A binder for this site had to cover exposed aromatic and aliphatic side chains while accommodating the charged groups among them, on a surface built from helix, strand and loop. The target was the ribosomal processing cysteine protease Prp from Lachnobacterium bovis, and the binder was a nanobody. All structures here were models, and the effects on binding are computed estimates that no experiment has tested.

Target sequence: MITTKFYKDKKSRLVGFTFDGHAEFADPGEDVVCAAVSTVVYATENAIDKLTKVRYSCGFKDGYVDLRVDTKCLRGRHDVQLLLRMLELSIIDIKNKYGEDYITISYEEV

Starting nanobody: QVQLQESGGGLVQAGGSLRLSCAASGNIAGLYWMGWYRQAPGKEREFVAAISRVGRTNYADSVKGRFTISRDNAKNTVYLQMNSLKPEDTAVYYCASIFFGYWGQGTQVTVSS

Computed backbone of the complex, before any changes:
């Protein structure tokens, strides 16, 4: 089962995302969901890196990805919100298709 | 599914250098975050270095400044340049698809004192 979590600031802006995949061999459905989530997360990392000047961090090891963005500066904040909202919509769509047995979504205020 | 094939291991004296290569193929989603792990006899597998397809890197503290991970996306190959090798670097080194948990067969690195 894949777990995802979005991080919001006190003004409900998206500031981060974590993704914990399954490290063991899984049934074919889990591999498909893992591949779908990985692709949209990578696309988000790549877009922030190449299309914005917003500072961000992306930690990854042991089946875990942790993406955080610096939203303190007004420059680029709208673009990063658009990209993180796109990620959120994509993850919700994947969850709606495959269900709670494959992927969960949670939120945390920071 | 991802296929991973390591090469470049061997025997080297302390202070020496080796360069490991990992040829990767298969599902591109398994290639976004790649890395190296190592396992010495009687020890648990430990993280060494990782690189994303965009080029961001992570290193274990024990290898920072000595090891450099890189990748060639056109060739789907990941490299580990190991400099200033120490006897405690002796291990089997595994290429990994980090998020999917797939491994290569491993390549032995032995550093003699």
């Amino acid at each position: 089962m894949i777990t995802t979590k979005f991080y919001k600031d006190k003004k409900s802006r998206l500031v981060g995302f974590t993704f914990d995949g399954h490290a063991e061999f899984a049934d074919p459905g889990e591999d498909v969901v893992c591949a779908a989530v990985s692709t949209v997360v990578y696309a988000t990392e790549n877009a922030i890196d190449k299309l914005t000047k917003v500072r961000y961090s992306c930690g990854f090891k042991d089946g875990y990805v942790d993406l955080r963005v610096d939203t303190k500066c007004l420059r680029g904040r709208h673009d990063v919100q658009l990209l993180l909202r796109m990620l959120e919509l994509s993850i919700i769509d994947i969850k709606n298709k495959y269900g709670e047995d494959y992927i969960t979504i949670s939120y945390e205020e920071v | 599914q991802v296929q991973l094939q390591e090469s470049g291991g061997g025997l080297v004296q302390a202070g020496g250098s080796l360069r490991l290569s990992c040829a990767a193929s298969g599902n591109i989603a398994g290639l976004y975050w790649m890395g190296w792990y190592r396992q010495a006899p009687g020890k648990e597998r430990e993280f060494v270095a990782a690189i994303s397809r965009v080029g961001r890197t992570n290193y274990a503290d024990s290898v920072k400044g000595r090891f450099t991970i890189s990748r060639d996306n056109a060739k789907n190959t990941v490299y580990l340049q190991m400099n200033s090798l120490k006897p405690e670097d002796t291990a089997v080194y595994y290429c990994a698809s980090i998020f999917f948990g797939y491994w290569g067969q491993g390549t032995q690195v032995t550093v003699s004192s």

Numbering runs sequentially along each chain, with no antibody scheme. Each mutant was compared with the template, the best design up to that point.

The substitution F99Y added a hydroxyl to CDR3 Phe99, which lay against the target's Phe19, Asp20, Gly21, Cys34 and Gly63. This mutant was predicted to bind far more loosely and could not be placed reliably. The pocket probably had no room or partner for a hydroxyl.

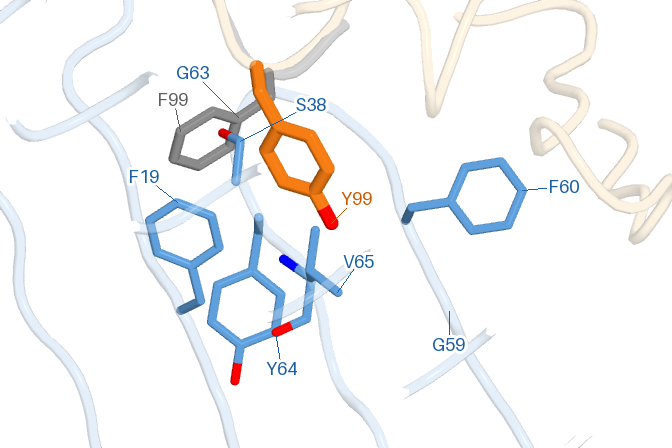
F99Y overlaid on the template's pose near target Phe19, Phe60 and Val65, with the old side chain gray, the new one orange and target residues blue. Dashes in these pictures mark polar contacts in a single prediction; the description keeps to bonds found in a majority of the models.

R56E reversed the charge of CDR2 Arg56, which rested on target Tyr56. In the model it strongly disfavored binding, leaving the orientation uncertain. Repulsion from the target's Glu45 and Asp49 was a plausible cause.

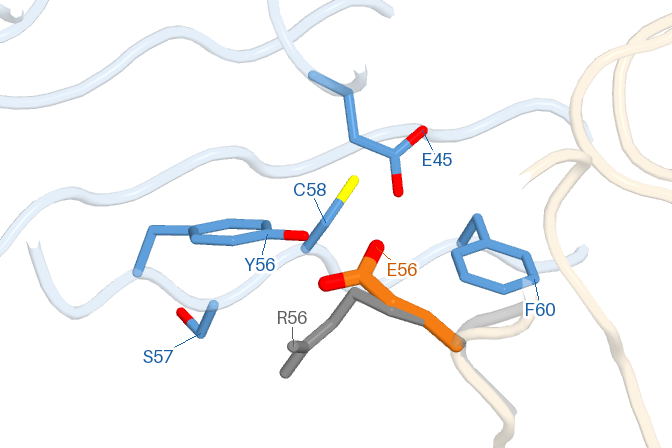
R56E overlaid on the template's pose near target Glu45, Tyr56 and Cys58.

Y32R replaced CDR1 Tyr32, whose ring covered Ser38, Thr39 and Tyr42 on a target helix. Introducing it sharply decreased predicted affinity, and no dependable complex emerged. A flexible cation presumably suited this uncharged patch poorly.

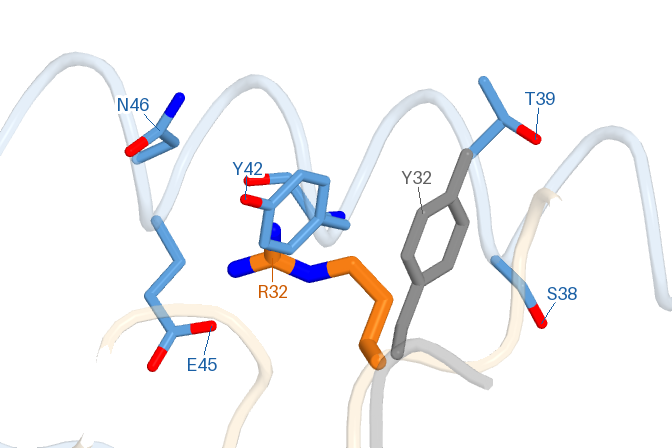
Y32R overlaid on the template's pose near target Ser38, Thr39 and Tyr42.

Y32D put a short acid in place of the same ring. Against the template, computed binding was far weaker, again without a settled orientation. Burying either charge here appeared costly.

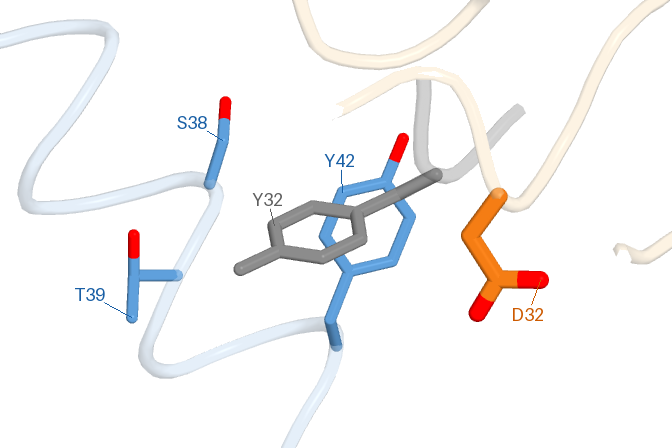
Y32D with target Ser38, Thr39 and Tyr42.

I98K changed CDR3 Ile98, which touched target Lys61 and shared a backbone hydrogen bond with Gly63. The mutant was expected to bind much more loosely, and its position was unresolved. The substitution likely traded nonpolar contact for repulsion between lysines.

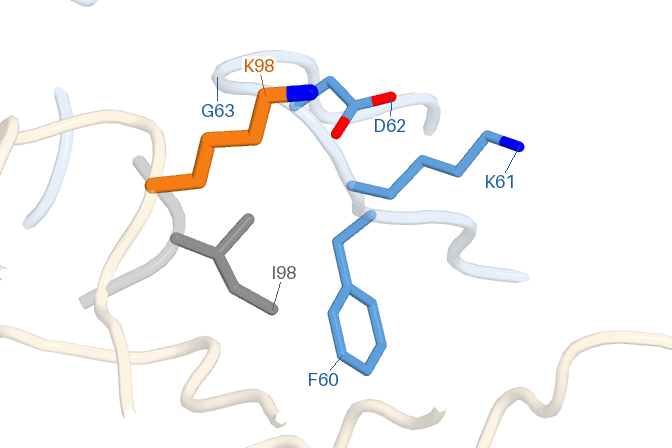
I98K overlaid on the template's pose near target Phe60, Lys61 and Gly63.

R56P removed the charge from the binder residue resting on target Tyr56. Its modelled influence on binding was roughly neutral. Proline kept that contact and the binder's Val54 reached target Asp49, suggesting that a positive charge was dispensable. The template was retained.

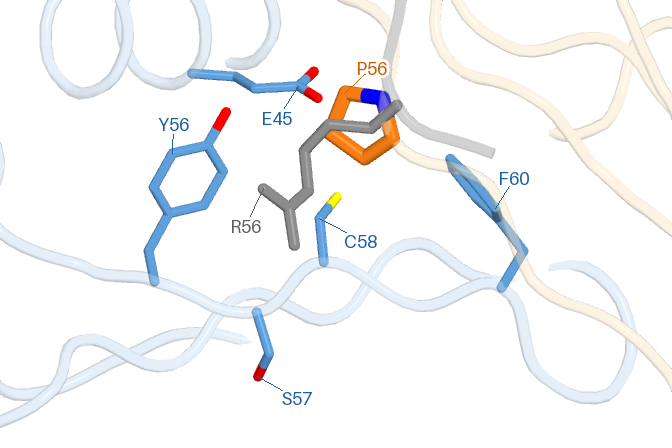
R56P with target Glu45, Tyr56 and Cys58.

S52W enlarged CDR2 Ser52, which hydrogen-bonded to target Glu45 and touched Phe60. It greatly decreased predicted affinity, and the model found no convincing arrangement. The indole probably crowded a space fitted to a small hydroxyl.

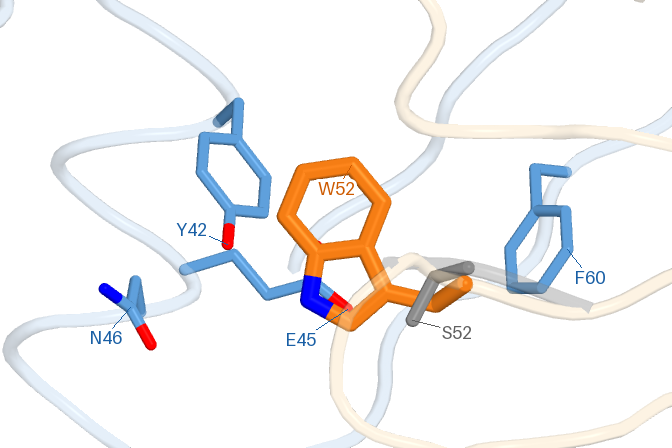
S52W overlaid on the template's pose near target Tyr42, Glu45 and Phe60.

W33H shrank CDR1 Trp33, which spanned target Ser38, Val41, Tyr42, Phe60 and Val65 and hydrogen-bonded to Glu45. Computed binding was far weaker, with no trustworthy geometry. Histidine can donate a hydrogen bond, but likely could not cover so much nonpolar surface.

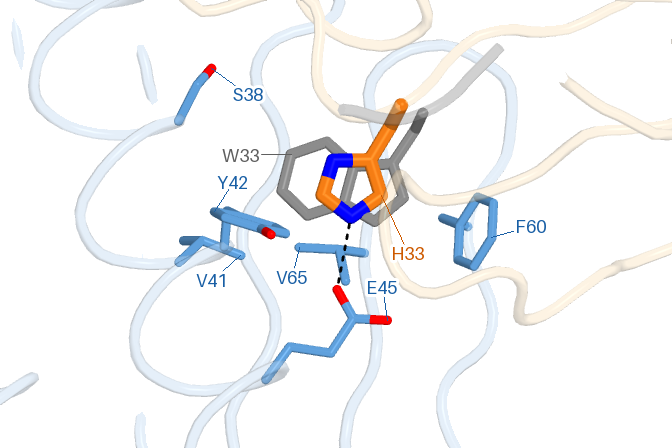
W33H with target Val41, Tyr42, Glu45 and Phe60.

A50F enlarged CDR2 Ala50, whose only contact was target Phe60. This mutant was predicted to bind more tightly. The ring lay across target Cys58, Gly59, Phe60 and Val65, apparently filling unused space beside the strands.

The surrounding interface shifted too. The binder's Trp33 exchanged target Phe60 for Phe19, its Phe47 reached Phe60, and its Arg56 formed a salt bridge with Asp49, while framework Tyr37 lost its hydrogen bonds to target Asp62. The A50F mutant became the template.

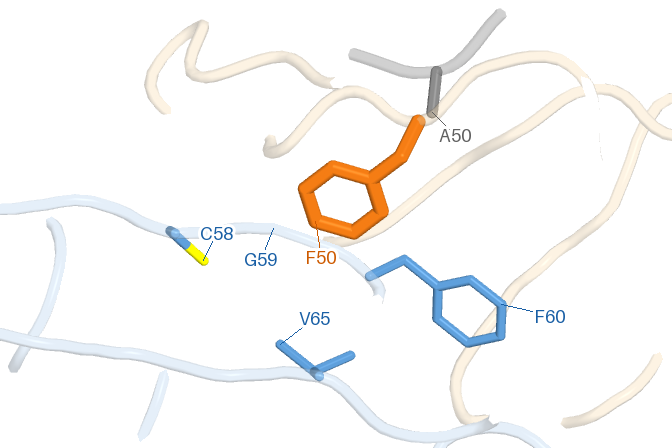
A50F with target Cys58, Gly59, Phe60 and Val65.

V54K altered CDR2 Val54, which sat against target Glu45 and Asn46. It strongly disfavored modelled binding. The lysine touched Tyr42, hydrogen-bonded to Asn46 and paired with Asp49, but also approached the target's Lys50. The binder's Ala29 left target Ala35, and its Arg56 lost a hydrogen bond to the Tyr56 backbone. Repulsion and these losses may have outweighed the new salt bridge.

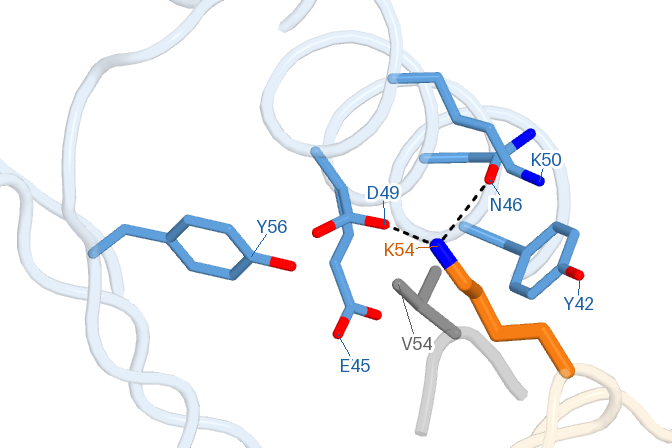
V54K with target Asn46, Asp49 and Lys50.

Y32V placed a small hydrocarbon where the binder's tyrosine covered target Ser38, Thr39 and Tyr42. It left predicted affinity about unchanged. Valine kept Ser38 and Tyr42. The binder's Trp33 lost Tyr42 and its Glu45 hydrogen bond, and Ala29 lost Ala35, but Phe99 gained target Phe60, Gly63 and Tyr64, perhaps in compensation. The template kept its tyrosine.

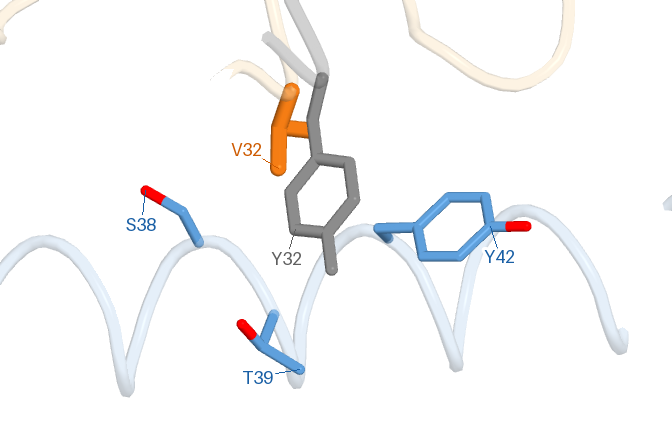
Y32V with target Ser38, Thr39 and Tyr42.

R53Q shortened and neutralized CDR2 Arg53, which leaned on target Tyr42. Relative to the template, expected binding was weaker. Glutamine still touched the ring, although the binder's Ala29 slipped off target Ala35. A cation–π attraction may have been lost, but the contacts did not settle the cause.

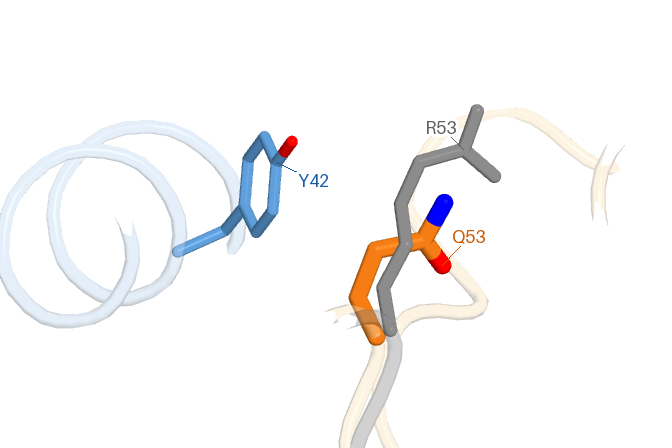
R53Q with target Tyr42.

R56N replaced an arginine that by now paired with target Asp49, hydrogen-bonded to the side chain and backbone of Tyr56, and touched Tyr56 and Cys58. The mutant was predicted to bind more tightly. Asparagine gave up the salt bridge but hydrogen-bonded to Glu45 and Tyr56 and stayed against Tyr56 and Cys58, while the binder's Trp33 lost target Val65. A compact amide plausibly bridged helix and strand with less loss of flexibility. A50F+R56N became the template.

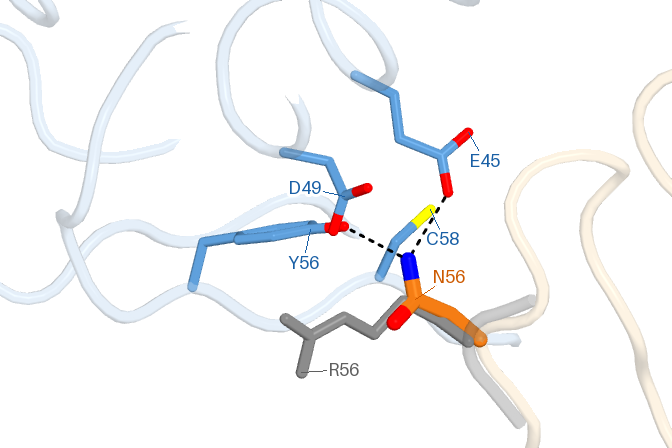
R56N with target Glu45, Asp49, Tyr56 and Cys58.

Y32T set a small polar residue in place of the ring over target Ser38, Thr39 and Tyr42. It disfavored computed binding, and threonine only grazed Tyr42. The binder's Trp33 regained Val65 but lost Tyr42 and the Glu45 hydrogen bond, and Phe99 lost Ser38. Since the similarly shaped valine had been tolerated on the previous template, nonpolar coverage seemed to matter more than aromaticity.

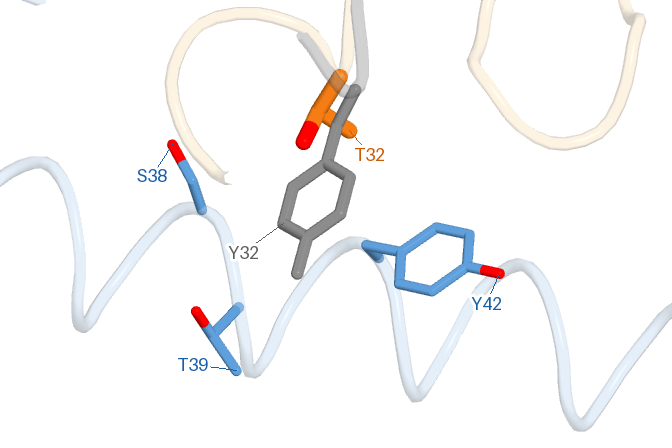
Y32T with target Ser38, Thr39 and Tyr42.

N56M exchanged the amide bonded to target Glu45 and Tyr56 for a thioether. Introducing it decreased predicted affinity. Methionine lay along target Tyr56, Ser57 and Cys58, and the binder's Trp33 recovered Val65, but the extra contact apparently did not repay the lost hydrogen bonds.

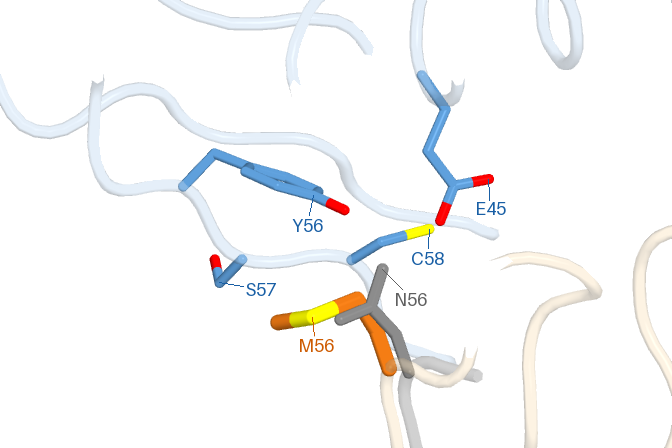
N56M with target Glu45, Tyr56, Ser57 and Cys58.

N58L changed CDR2 Asn58, which touched target Gly59 and hydrogen-bonded to the Phe60 backbone. Modelled binding was far weaker than the template's, and no reliable complex formed. Leucine probably left that backbone group without a partner.

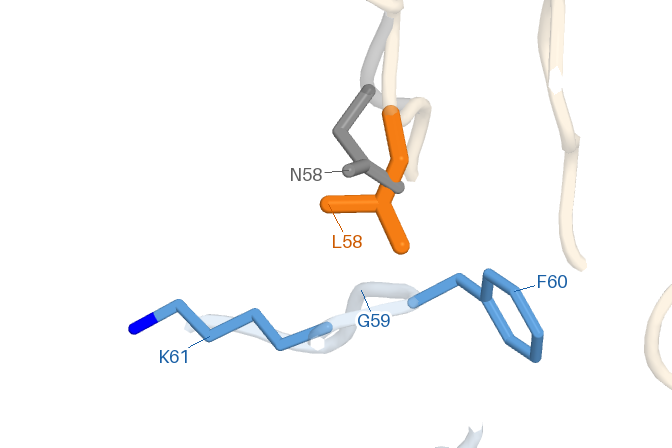
N58L overlaid on the template's pose near target Gly59, Phe60 and Lys61.

The best design overall was A50F+R56N, which was predicted to bind far better than the starting nanobody, through a confidently modelled interface.

Final nanobody: QVQLQESGGGLVQAGGSLRLSCAASGNIAGLYWMGWYRQAPGKEREFVAFISRVGNTNYADSVKGRFTISRDNAKNTVYLQMNSLKPEDTAVYYCASIFFGYWGQGTQVTVSS

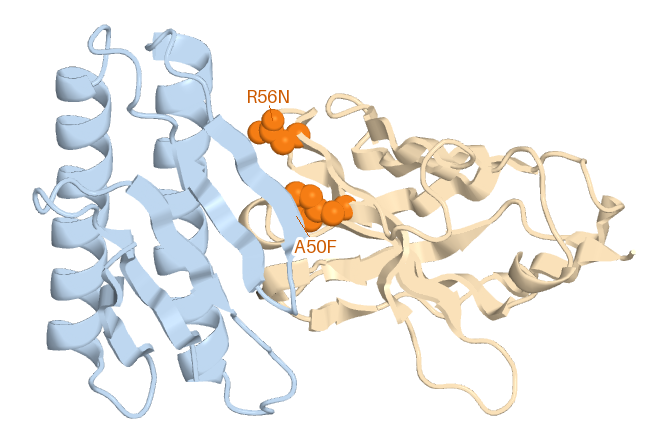
The whole final complex, with the target pale blue, the binder pale orange and the side chains changed from the start as orange spheres.

The predictions favored a core of large aromatic binder residues: Trp33 against target Phe19, Val41 and Tyr42, Phe50 over Cys58, Phe60 and Val65, and Phe99 among Phe19, Cys34 and Val37. Around it they favored nonpolar coverage from Tyr32 (or valine), Val54 and Ile98, with Arg53 beside target Tyr42.

The target's polar groups were best met by small, neutral partners: Ser52 for Glu45, Asn56 for Glu45 and Tyr56, and Asn58 for the Phe60 backbone. The models argued against either charge or threonine at binder position 32, lysine at 54 or 98, and glutamate at 56. They likewise disfavored a smaller ring at 33, bulk at 52, a hydroxyl at 99, and hydrophobic replacements for the asparagines at 56 and 58.